A proline sits in a short loop between two helices of the beta-barrel assembly-enhancing protease from Actinomycetes, and a 66-residue minibinder is modelled with several hydrophobic side chains gathered around its ring. Every structure and binding effect described here is computed, and none has been measured.

The target sequence: MSDSTFEAFRRAEALVSNGRPLDALRELRPVLDAEPDLPSVVQLAGRAYLNSAQFRRAEEAFSRLIEMDPSDHYSLFALGKTLQRQGRFSEAITKLRLAVAMSPLPEYQEALGEVSARLALGRGDAQAGN

The starting binder: SEREAFRKAVLRFLRDAHERGYITDEEYERFRDAVEKGFAGPIPDEDLVAFYEALAGFVAKQIAKQ

This is the structural model for those sequences.
């Protein structure tokens, strides 16, 4: 990665962290053109897509990362969140369970709890119990 | 048990893929650790099947690259 491409990547990271995902995607365009398959670039693009509600593009990015490394617990977590935002709770819970099993980070456990609760409520309205 | 037999089969699959050079030493260690943690947790069998399918897909892509 060139120095200017690396600097654009670092600016995009800061923009995502500061809640400016569309500005981050603008900075990422030349980075994606130069490094379309670099895992760190694909992950940052996925985070920016997720944070700007571009759920199909986020899903594609995190699914690619999991294909590159099936043990990538962050991308499993992020895919789970992306599926949750689309209302696909049964698919989301599968990804989140794996993420928690691989690395029981508090953020992953919170996301799993949220999806589990929503899935149980949907079933509770039609069937007793969780 | 069927779960334990499945665990052993998945670990054997990873060992065989590693011995044939389809995955690196580092990938083998990461995947083996993830399998062991997945089977040790309270994860439904269907989710472990999905995880095995992802591992098998990864190995298939490595074979196709050769």
């Amino acid at each position: 990665m060139s120095d200017s491409t690396f600097e654009a990547f670092r600016r995009a990271e800061a923009l995502v962290s500061n809640g400016r995902p569309l500005d981050a995607l603008r900075e990422l365009r030349p980075v994606l053109d130069a490094e379309p398959d670099l895992p760190s670039v694909v992950q940052l693009a996925g985070r920016a897509y997720l944070n700007s509600a571009q759920f199909r593009r986020a899903e594609e990015a995190f699914s690619r990362l999991i294909e590159m490394d099936p043990s990538d617990h962050y991308s499993l977590f992020a895919l789970g969140k992306t599926l949750q935002r689309q209302g696909r709770f049964s698919e989301a819970i599968t990804k989140l369970r794996l993420a928690v099993a691989m690395s029981p980070l508090p953020e992953y456990q919170e996301a799993l709890g949220e999806v589990s609760a929503r899935l149980a409520l949907g079933r509770g309205d039609a069937q007793a119990g969780n | 048990s069927e779960r334990e037999a499945f665990r052993k089969a998945v670990l054997r699959f990873l060992r065989d893929a590693h011995e044939r050079g389809y995955i690196t030493d580092e990938e083998y260690e990461r995947f083996r650790d993830a399998v062991e943690k997945g089977f040790a947790g309270p994860i439904p069998d269907e989710d472990l099947v999905a995880f095995y399918e992802a591992l098998a897909g990864f190995v298939a892509k490595q074979i196709a690259k050769q």

That proline is the target's Pro70, flanked by Asp69 and Ser71. A nearby target helix adds Thr94, Arg97, Leu98, Ala101 and Met102. The binder meets this surface with its second and third helices and the loop between them. Each variant is made from the running best, initially the starting binder, and compared with it.

Is alanine 34 to methionine predicted to favour binding? The alanine, in the binder's second helix, rests against the target's Ser71 and Met102. No, it is unfavourable, and the alanine stays. The variant has no reliable placement on the target, which suggests that there is too little room here for a long side chain.

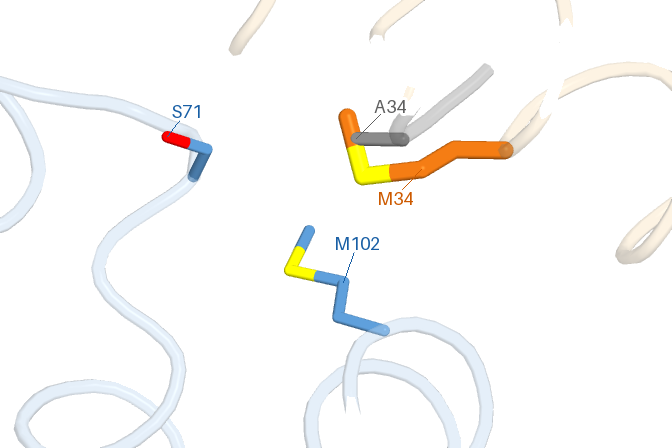
Alanine 34 to methionine, with the old side chain gray, the new one orange, and the target's Ser71 and Met102 blue. The close-ups each come from a single predicted structure, whose polar contacts are dashed; only those that persist from model to model count as bonds in the text.

Does predicted binding survive glycine 41 to serine, at a binder loop position with no steady target contact? Yes, and it improves greatly, making this the running best. Serine lies against the target's Ala101. It probably helps by filling a small gap, and may also steady the loop, since it allows fewer backbone shapes than glycine.

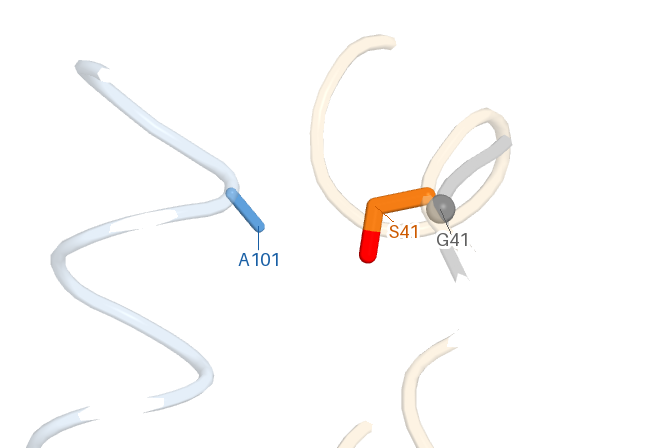
Glycine 41 to serine, beside the target's Ala101.

Up, down or flat: where does predicted binding go with arginine 30 to serine? This second-helix arginine forms a salt bridge with the target's Asp69. Down, so the arginine is kept. Serine trades the bridge for a hydrogen bond to the target's Ser71, and may simply be too short to cover this edge of the site.

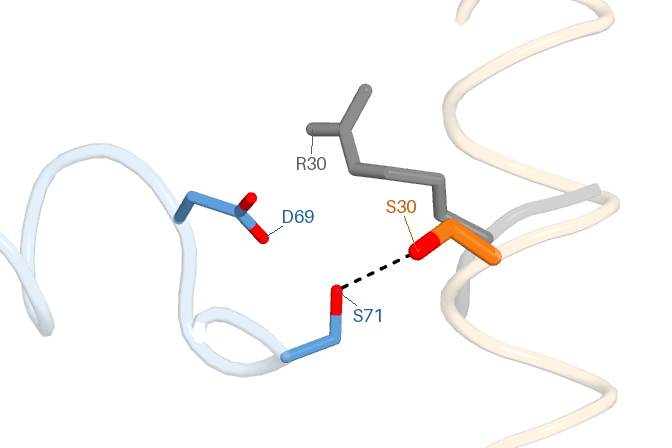
Arginine 30 to serine, with the target's Asp69 and Ser71.

Is glycine 38 to alanine a favourable change for modelled binding? The glycine, in the second helix, only grazes the target's Ala101. Yes, strongly favourable, and this becomes the running best. Alanine brushes the target's Leu98 and Ala101, contacts too light to explain so large a gain. A likely contribution is that alanine stabilises a helix much better than glycine does.

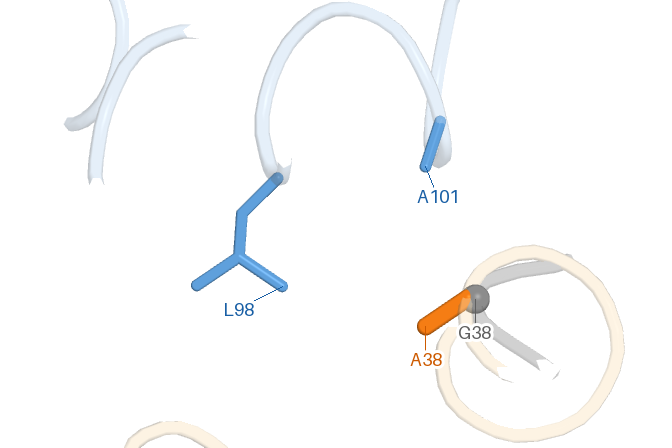
Glycine 38 to alanine, with the target's Leu98 and Ala101.

Does computed binding come through isoleucine 43 to glutamate intact? In the running best, this loop isoleucine leans on the target's Arg97. No, it weakens sharply, and the variant is set aside. Glutamate still lies against Arg97 and hydrogen-bonds to the backbone of the target's Leu98, but the binder's Asp47 loses its hydrogen bond to the target's Thr94. An acid beside an arginine looks attractive, yet no salt bridge appears, and partly burying a charge probably costs more than it returns.

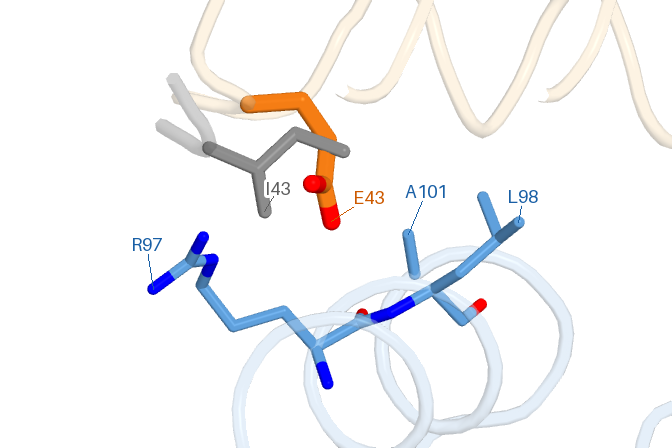
Isoleucine 43 to glutamate, with the target's Arg97, Leu98 and Ala101.

Is predicted binding up, down or flat when glutamate 27 to glutamine, valine 35 to threonine, phenylalanine 51 to leucine and alanine 54 to methionine come together? The first two, in the second helix, have no steady hold on the target. In the third helix, Phe51 touches the target's Pro70, Leu98 and Met102, and Ala54 touches Pro70.

Up, and all four substitutions enter the running best. Gln27 and Thr35 still make no lasting contact, Leu51 keeps only Leu98, and Met54 spreads across the target's Ile66, Pro70 and Leu76. That wider hydrophobic coverage is a plausible cause, though the gain belongs to the group.

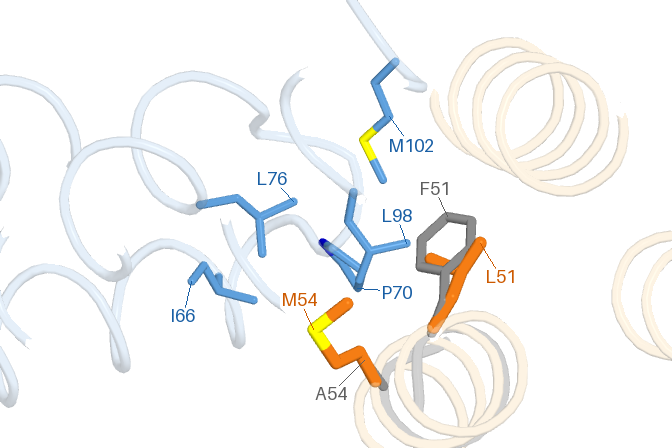
Phenylalanine 51 to leucine and alanine 54 to methionine, with the target's Ile66, Pro70, Leu76, Leu98 and Met102.

Is isoleucine 43 to leucine, at the loop position resting on the target's Arg97, expected to favour binding? It is neutral, and isoleucine stays. Leucine makes the same contact, while the binder's Glu46 gains a salt bridge with Arg97 to no evident benefit. Either hydrophobic shape seems able to lie along the carbon stretch of the arginine side chain.

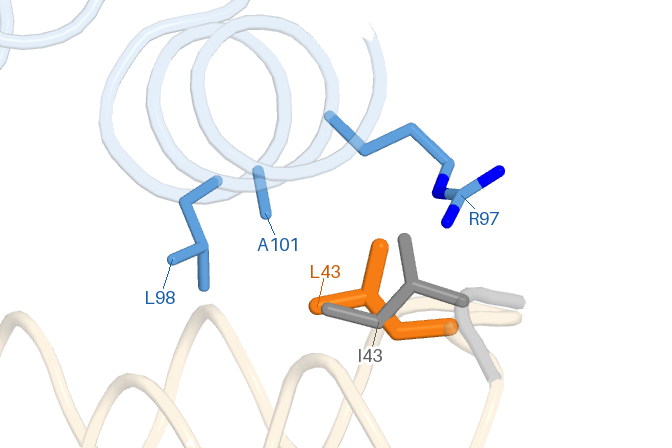
Isoleucine 43 to leucine, with the target's Arg97, Leu98 and Ala101.

Does modelled binding survive the combination of phenylalanine 31 to asparagine, alanine 34 to glutamate, isoleucine 43 to arginine and leucine 51 to phenylalanine? In the second helix, Phe31 meets the target's Pro70 and Ser71, and Ala34 its Ser71 and Met102. Further along, Ile43 meets its Arg97 and Leu51 its Leu98.

No, it weakens severely, and none of the four is kept. No dependable pose emerges. Glutamate may crowd the space that alanine occupied, and the new arginine may be repelled by Arg97, but this variant cannot separate the causes.

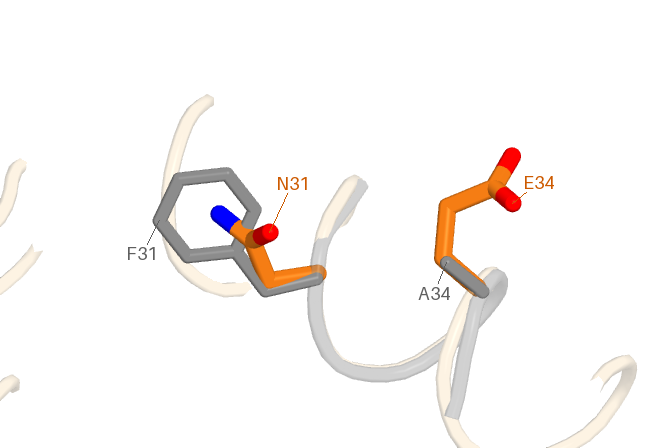
Phenylalanine 31 to asparagine and alanine 34 to glutamate, with the old binder laid onto the new pose.

Does isoleucine 43 to aspartate, replacing the loop's hydrophobic contact with the target's Arg97, leave predicted binding up, down or flat? Far down, so the running best stands. Aspartate hardly reaches Arg97, and the binder shifts. Its Arg30 loses the bridge to the target's Asp69, its Ala34 leaves Ser71, and its Lys37 leaves Met102. In exchange, the binder's Gln27 hydrogen-bonds to Asp69, and Arg30 settles against Ser71, bonding to its backbone. As with glutamate, a charged group seems a poor replacement for hydrophobic packing.

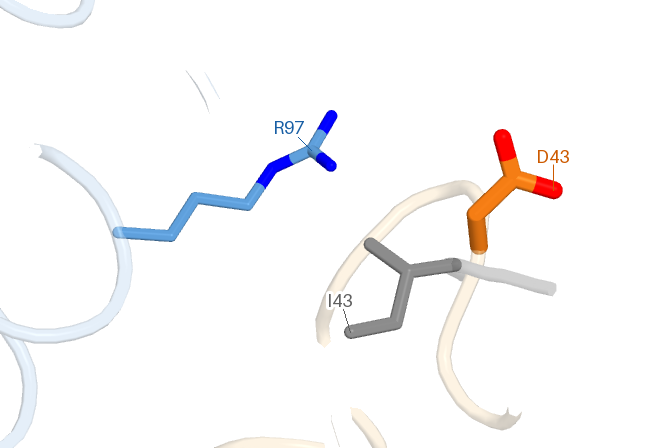
Isoleucine 43 to aspartate near the target's Arg97, with the old binder laid onto the new pose.

Would arginine 30 to glutamine favour computed binding, given the arginine's salt bridge with the target's Asp69? It neither helps nor harms, and arginine remains. Glutamine only skims the target's Asp69 and Ser71, so the bridge appears dispensable here. Its greater length may explain why it is tolerated where serine is not, although serine was tried in an earlier running best.

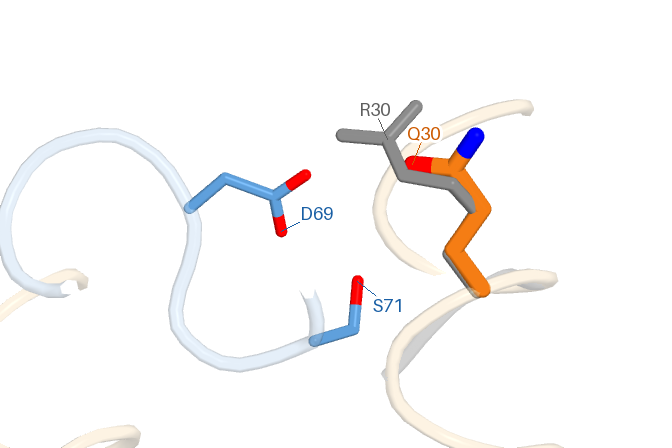
Arginine 30 to glutamine, with the target's Asp69 and Ser71.

Does predicted binding withstand arginine 30 to lysine, at that same contact with the target's Asp69? Yes, intact, and the running best is unchanged. Lysine forms the salt bridge too, and as another long, positively charged side chain it presumably does much the same job.

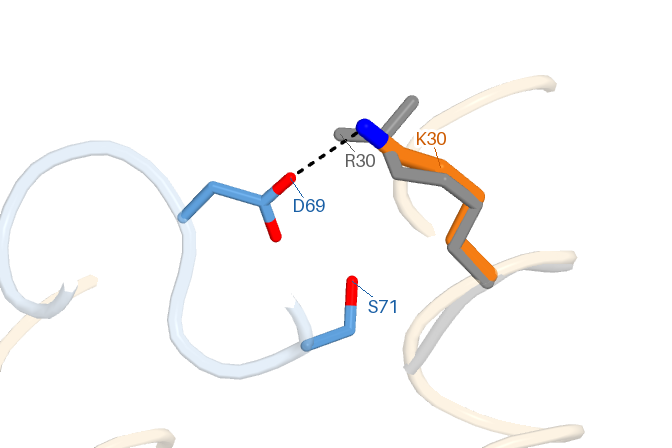
Arginine 30 to lysine, with the target's Asp69 and Ser71.

Up, down or flat: how does modelled binding respond to methionine 54 to leucine? The third-helix methionine covers the target's Ile66, Pro70 and Leu76. Flat, and methionine is retained. Leucine holds Ile66 and Pro70 but lets go of Leu76, suggesting that this extra reach adds little.

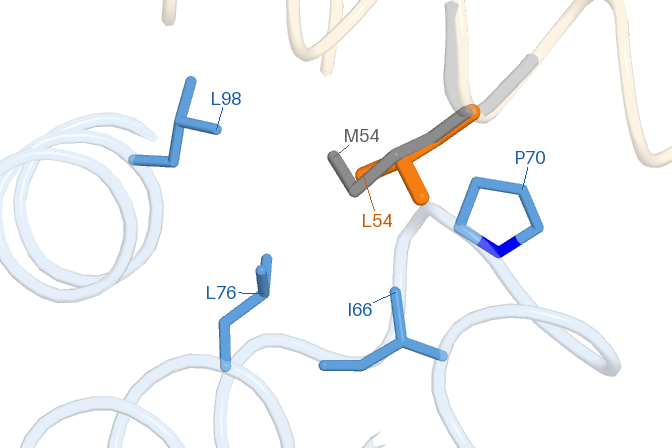
Methionine 54 to leucine, with the target's Ile66, Pro70, Leu76 and Leu98.

Is leucine 51 to phenylalanine predicted to help binding? It restores the starting residue at a third-helix position where leucine touches the target's Leu98. The effect is neutral, so leucine stays. The ring contacts the target's Pro70, Leu98 and Met102, and the binder's Met54 picks up the target's Lys95. More contacts need not mean a better design. This also suggests that the earlier four-part gain came from somewhere other than position 51.

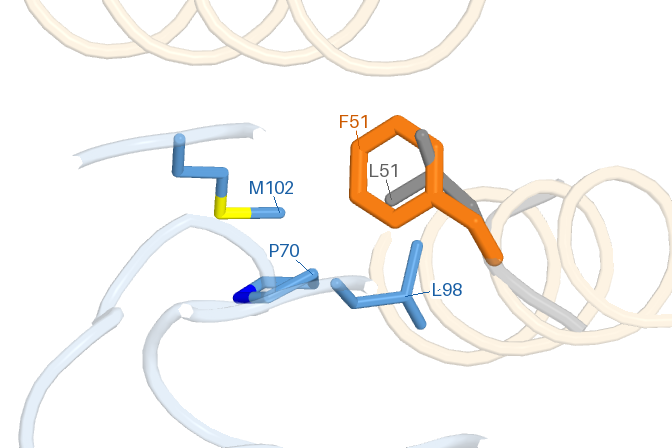
Leucine 51 to phenylalanine, with the target's Pro70, Leu98 and Met102.

Does computed binding survive isoleucine 43 to valine, which trims a carbon from the loop residue lying on the target's Arg97? Yes, intact, though the running best keeps isoleucine. Valine maintains the contact, and the binder's Asp47 now also touches the target's Leu98. Hydrophobic character seems to matter more here than exact size.

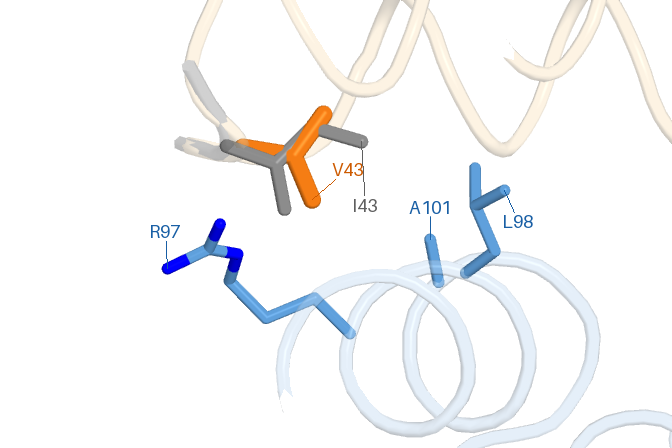
Isoleucine 43 to valine, with the target's Arg97, Leu98 and Ala101.

Is expected binding up, down or flat after alanine 38 to arginine? The second-helix alanine sits in light contact with the target's Leu98 and Ala101. Steeply down, and alanine is kept. The binder can no longer be placed with confidence, so contacts offer no explanation. A long, charged side chain probably cannot be accommodated so close to this hydrophobic patch.

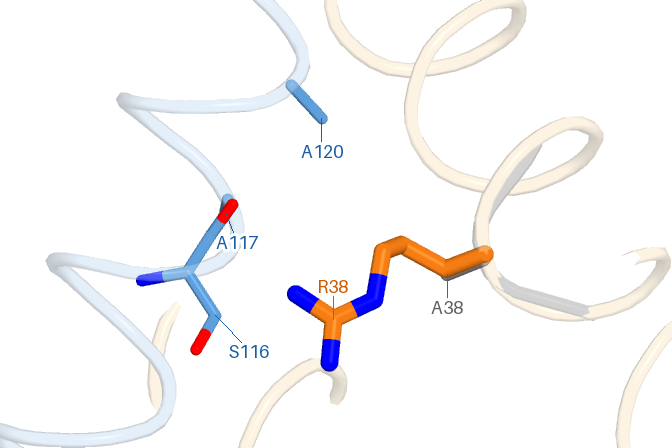
Alanine 38 to arginine, with the target's Ser116, Ala117 and Ala120 and the old binder laid onto the new pose.

Is phenylalanine 31 to asparagine, on its own, favourable for predicted binding? The ring extends from the second helix onto the target's Pro70 and Ser71. It is neutral, and phenylalanine remains. Asparagine hydrogen-bonds to the backbone of Ser71, perhaps making up for the lost packing, and the binder's Lys61 settles against the target's Glu67. With this substitution and leucine 51 to phenylalanine each harmless alone, suspicion for their earlier combination falls on the charges introduced at binder positions 34 and 43.

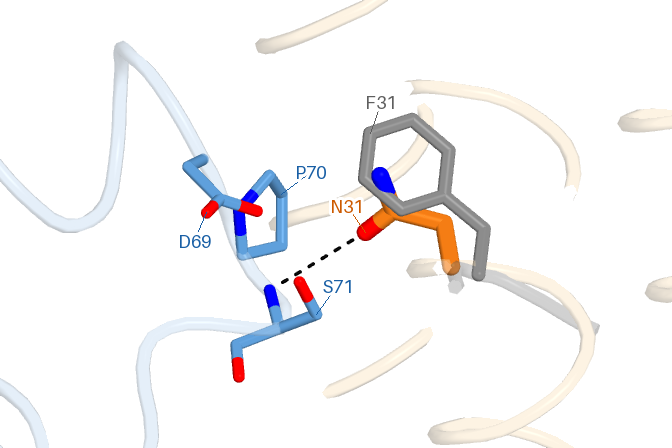
Phenylalanine 31 to asparagine, with the target's Asp69, Pro70 and Ser71.

Does modelled binding hold up under methionine 54 to isoleucine, where methionine spans the target's Ile66, Pro70 and Leu76? Yes, it is about the same, and the running best stands. Like leucine, isoleucine keeps Ile66 and Pro70, which appears to be enough. Elsewhere, the binder's Arg30 adds a hydrogen bond to the target's Ser71.

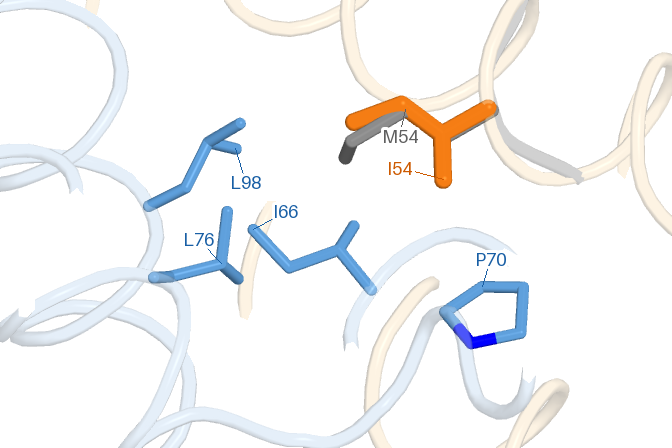
Methionine 54 to isoleucine, with the target's Ile66, Pro70, Leu76 and Leu98.

Up, down or flat: what happens to predicted binding with arginine 12 to glutamine, glutamate 26 to aspartate, phenylalanine 31 to leucine and methionine 54 to isoleucine together? Arg12 in the first helix and Glu26 in the second lack steady target contacts. Phe31 lies on the target's Pro70 and Ser71, and Met54 on its Ile66, Pro70 and Leu76.

Flat, and none is carried forward. Gln12 and Asp26 stay out of the interface, Leu31 takes over the ring's contacts, and Ile54 again holds Ile66 and Pro70. The swaps probably preserve enough hydrophobic cover around the proline.

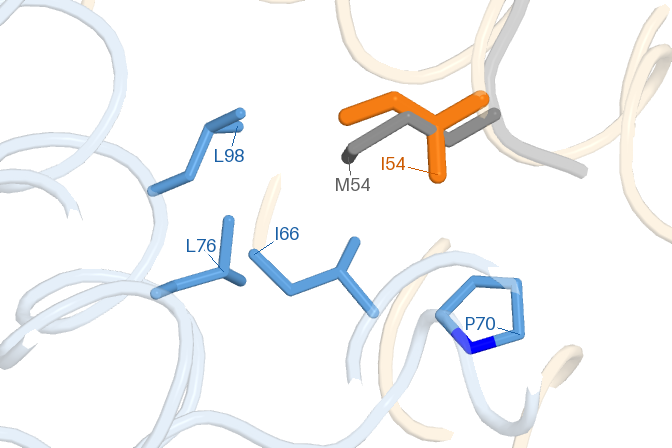
Methionine 54 to isoleucine within the combined variant, with the target's Ile66, Pro70, Leu76 and Leu98.

The best design overall carries glycine 41 to serine and glycine 38 to alanine, plus the group of glutamate 27 to glutamine, valine 35 to threonine, phenylalanine 51 to leucine and alanine 54 to methionine. It is predicted to bind far better than the starting binder, and its interface is modelled with confidence.

Its sequence: SEREAFRKAVLRFLRDAHERGYITDEQYERFRDATEKAFASPIPDEDLVALYEMLAGFVAKQIAKQ

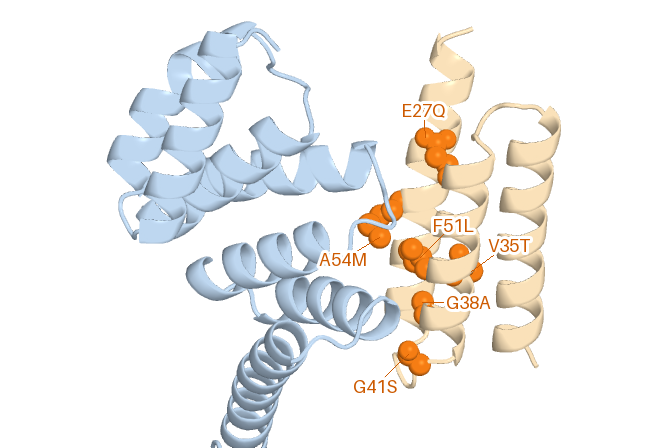
The whole final complex, with the target pale blue, the binder pale orange, and side chains that differ from the start as orange spheres.

So what does this target want from a binder? The predictions favour hydrophobic cover around its Pro70, supplied by the binder's Phe31, Met54, Leu55 and Phe58. At binder position 54, methionine, leucine and isoleucine serve about equally, and all reach the target's Ile66. Position 51 takes leucine or phenylalanine against the target's Leu98, while position 31 also accepts a hydrogen-bonding asparagine.

Polar contacts surround this patch. The binder's Asp47 pairs with the target's Thr94 and Arg97, and its Lys61 with the target's Glu67, although neither was varied. At binder position 30, facing the target's Asp69, the predictions favour a long polar side chain, charged or not.

Along the target helix bearing Ala101, they favour small side chains over glycine, with alanine at binder position 38 and serine at 41, and they call for isoleucine, leucine or valine at 43 against the target's Arg97. The changes they warn against are an acid at binder position 43, serine at 30, and a long side chain in place of the alanine at 34 or 38.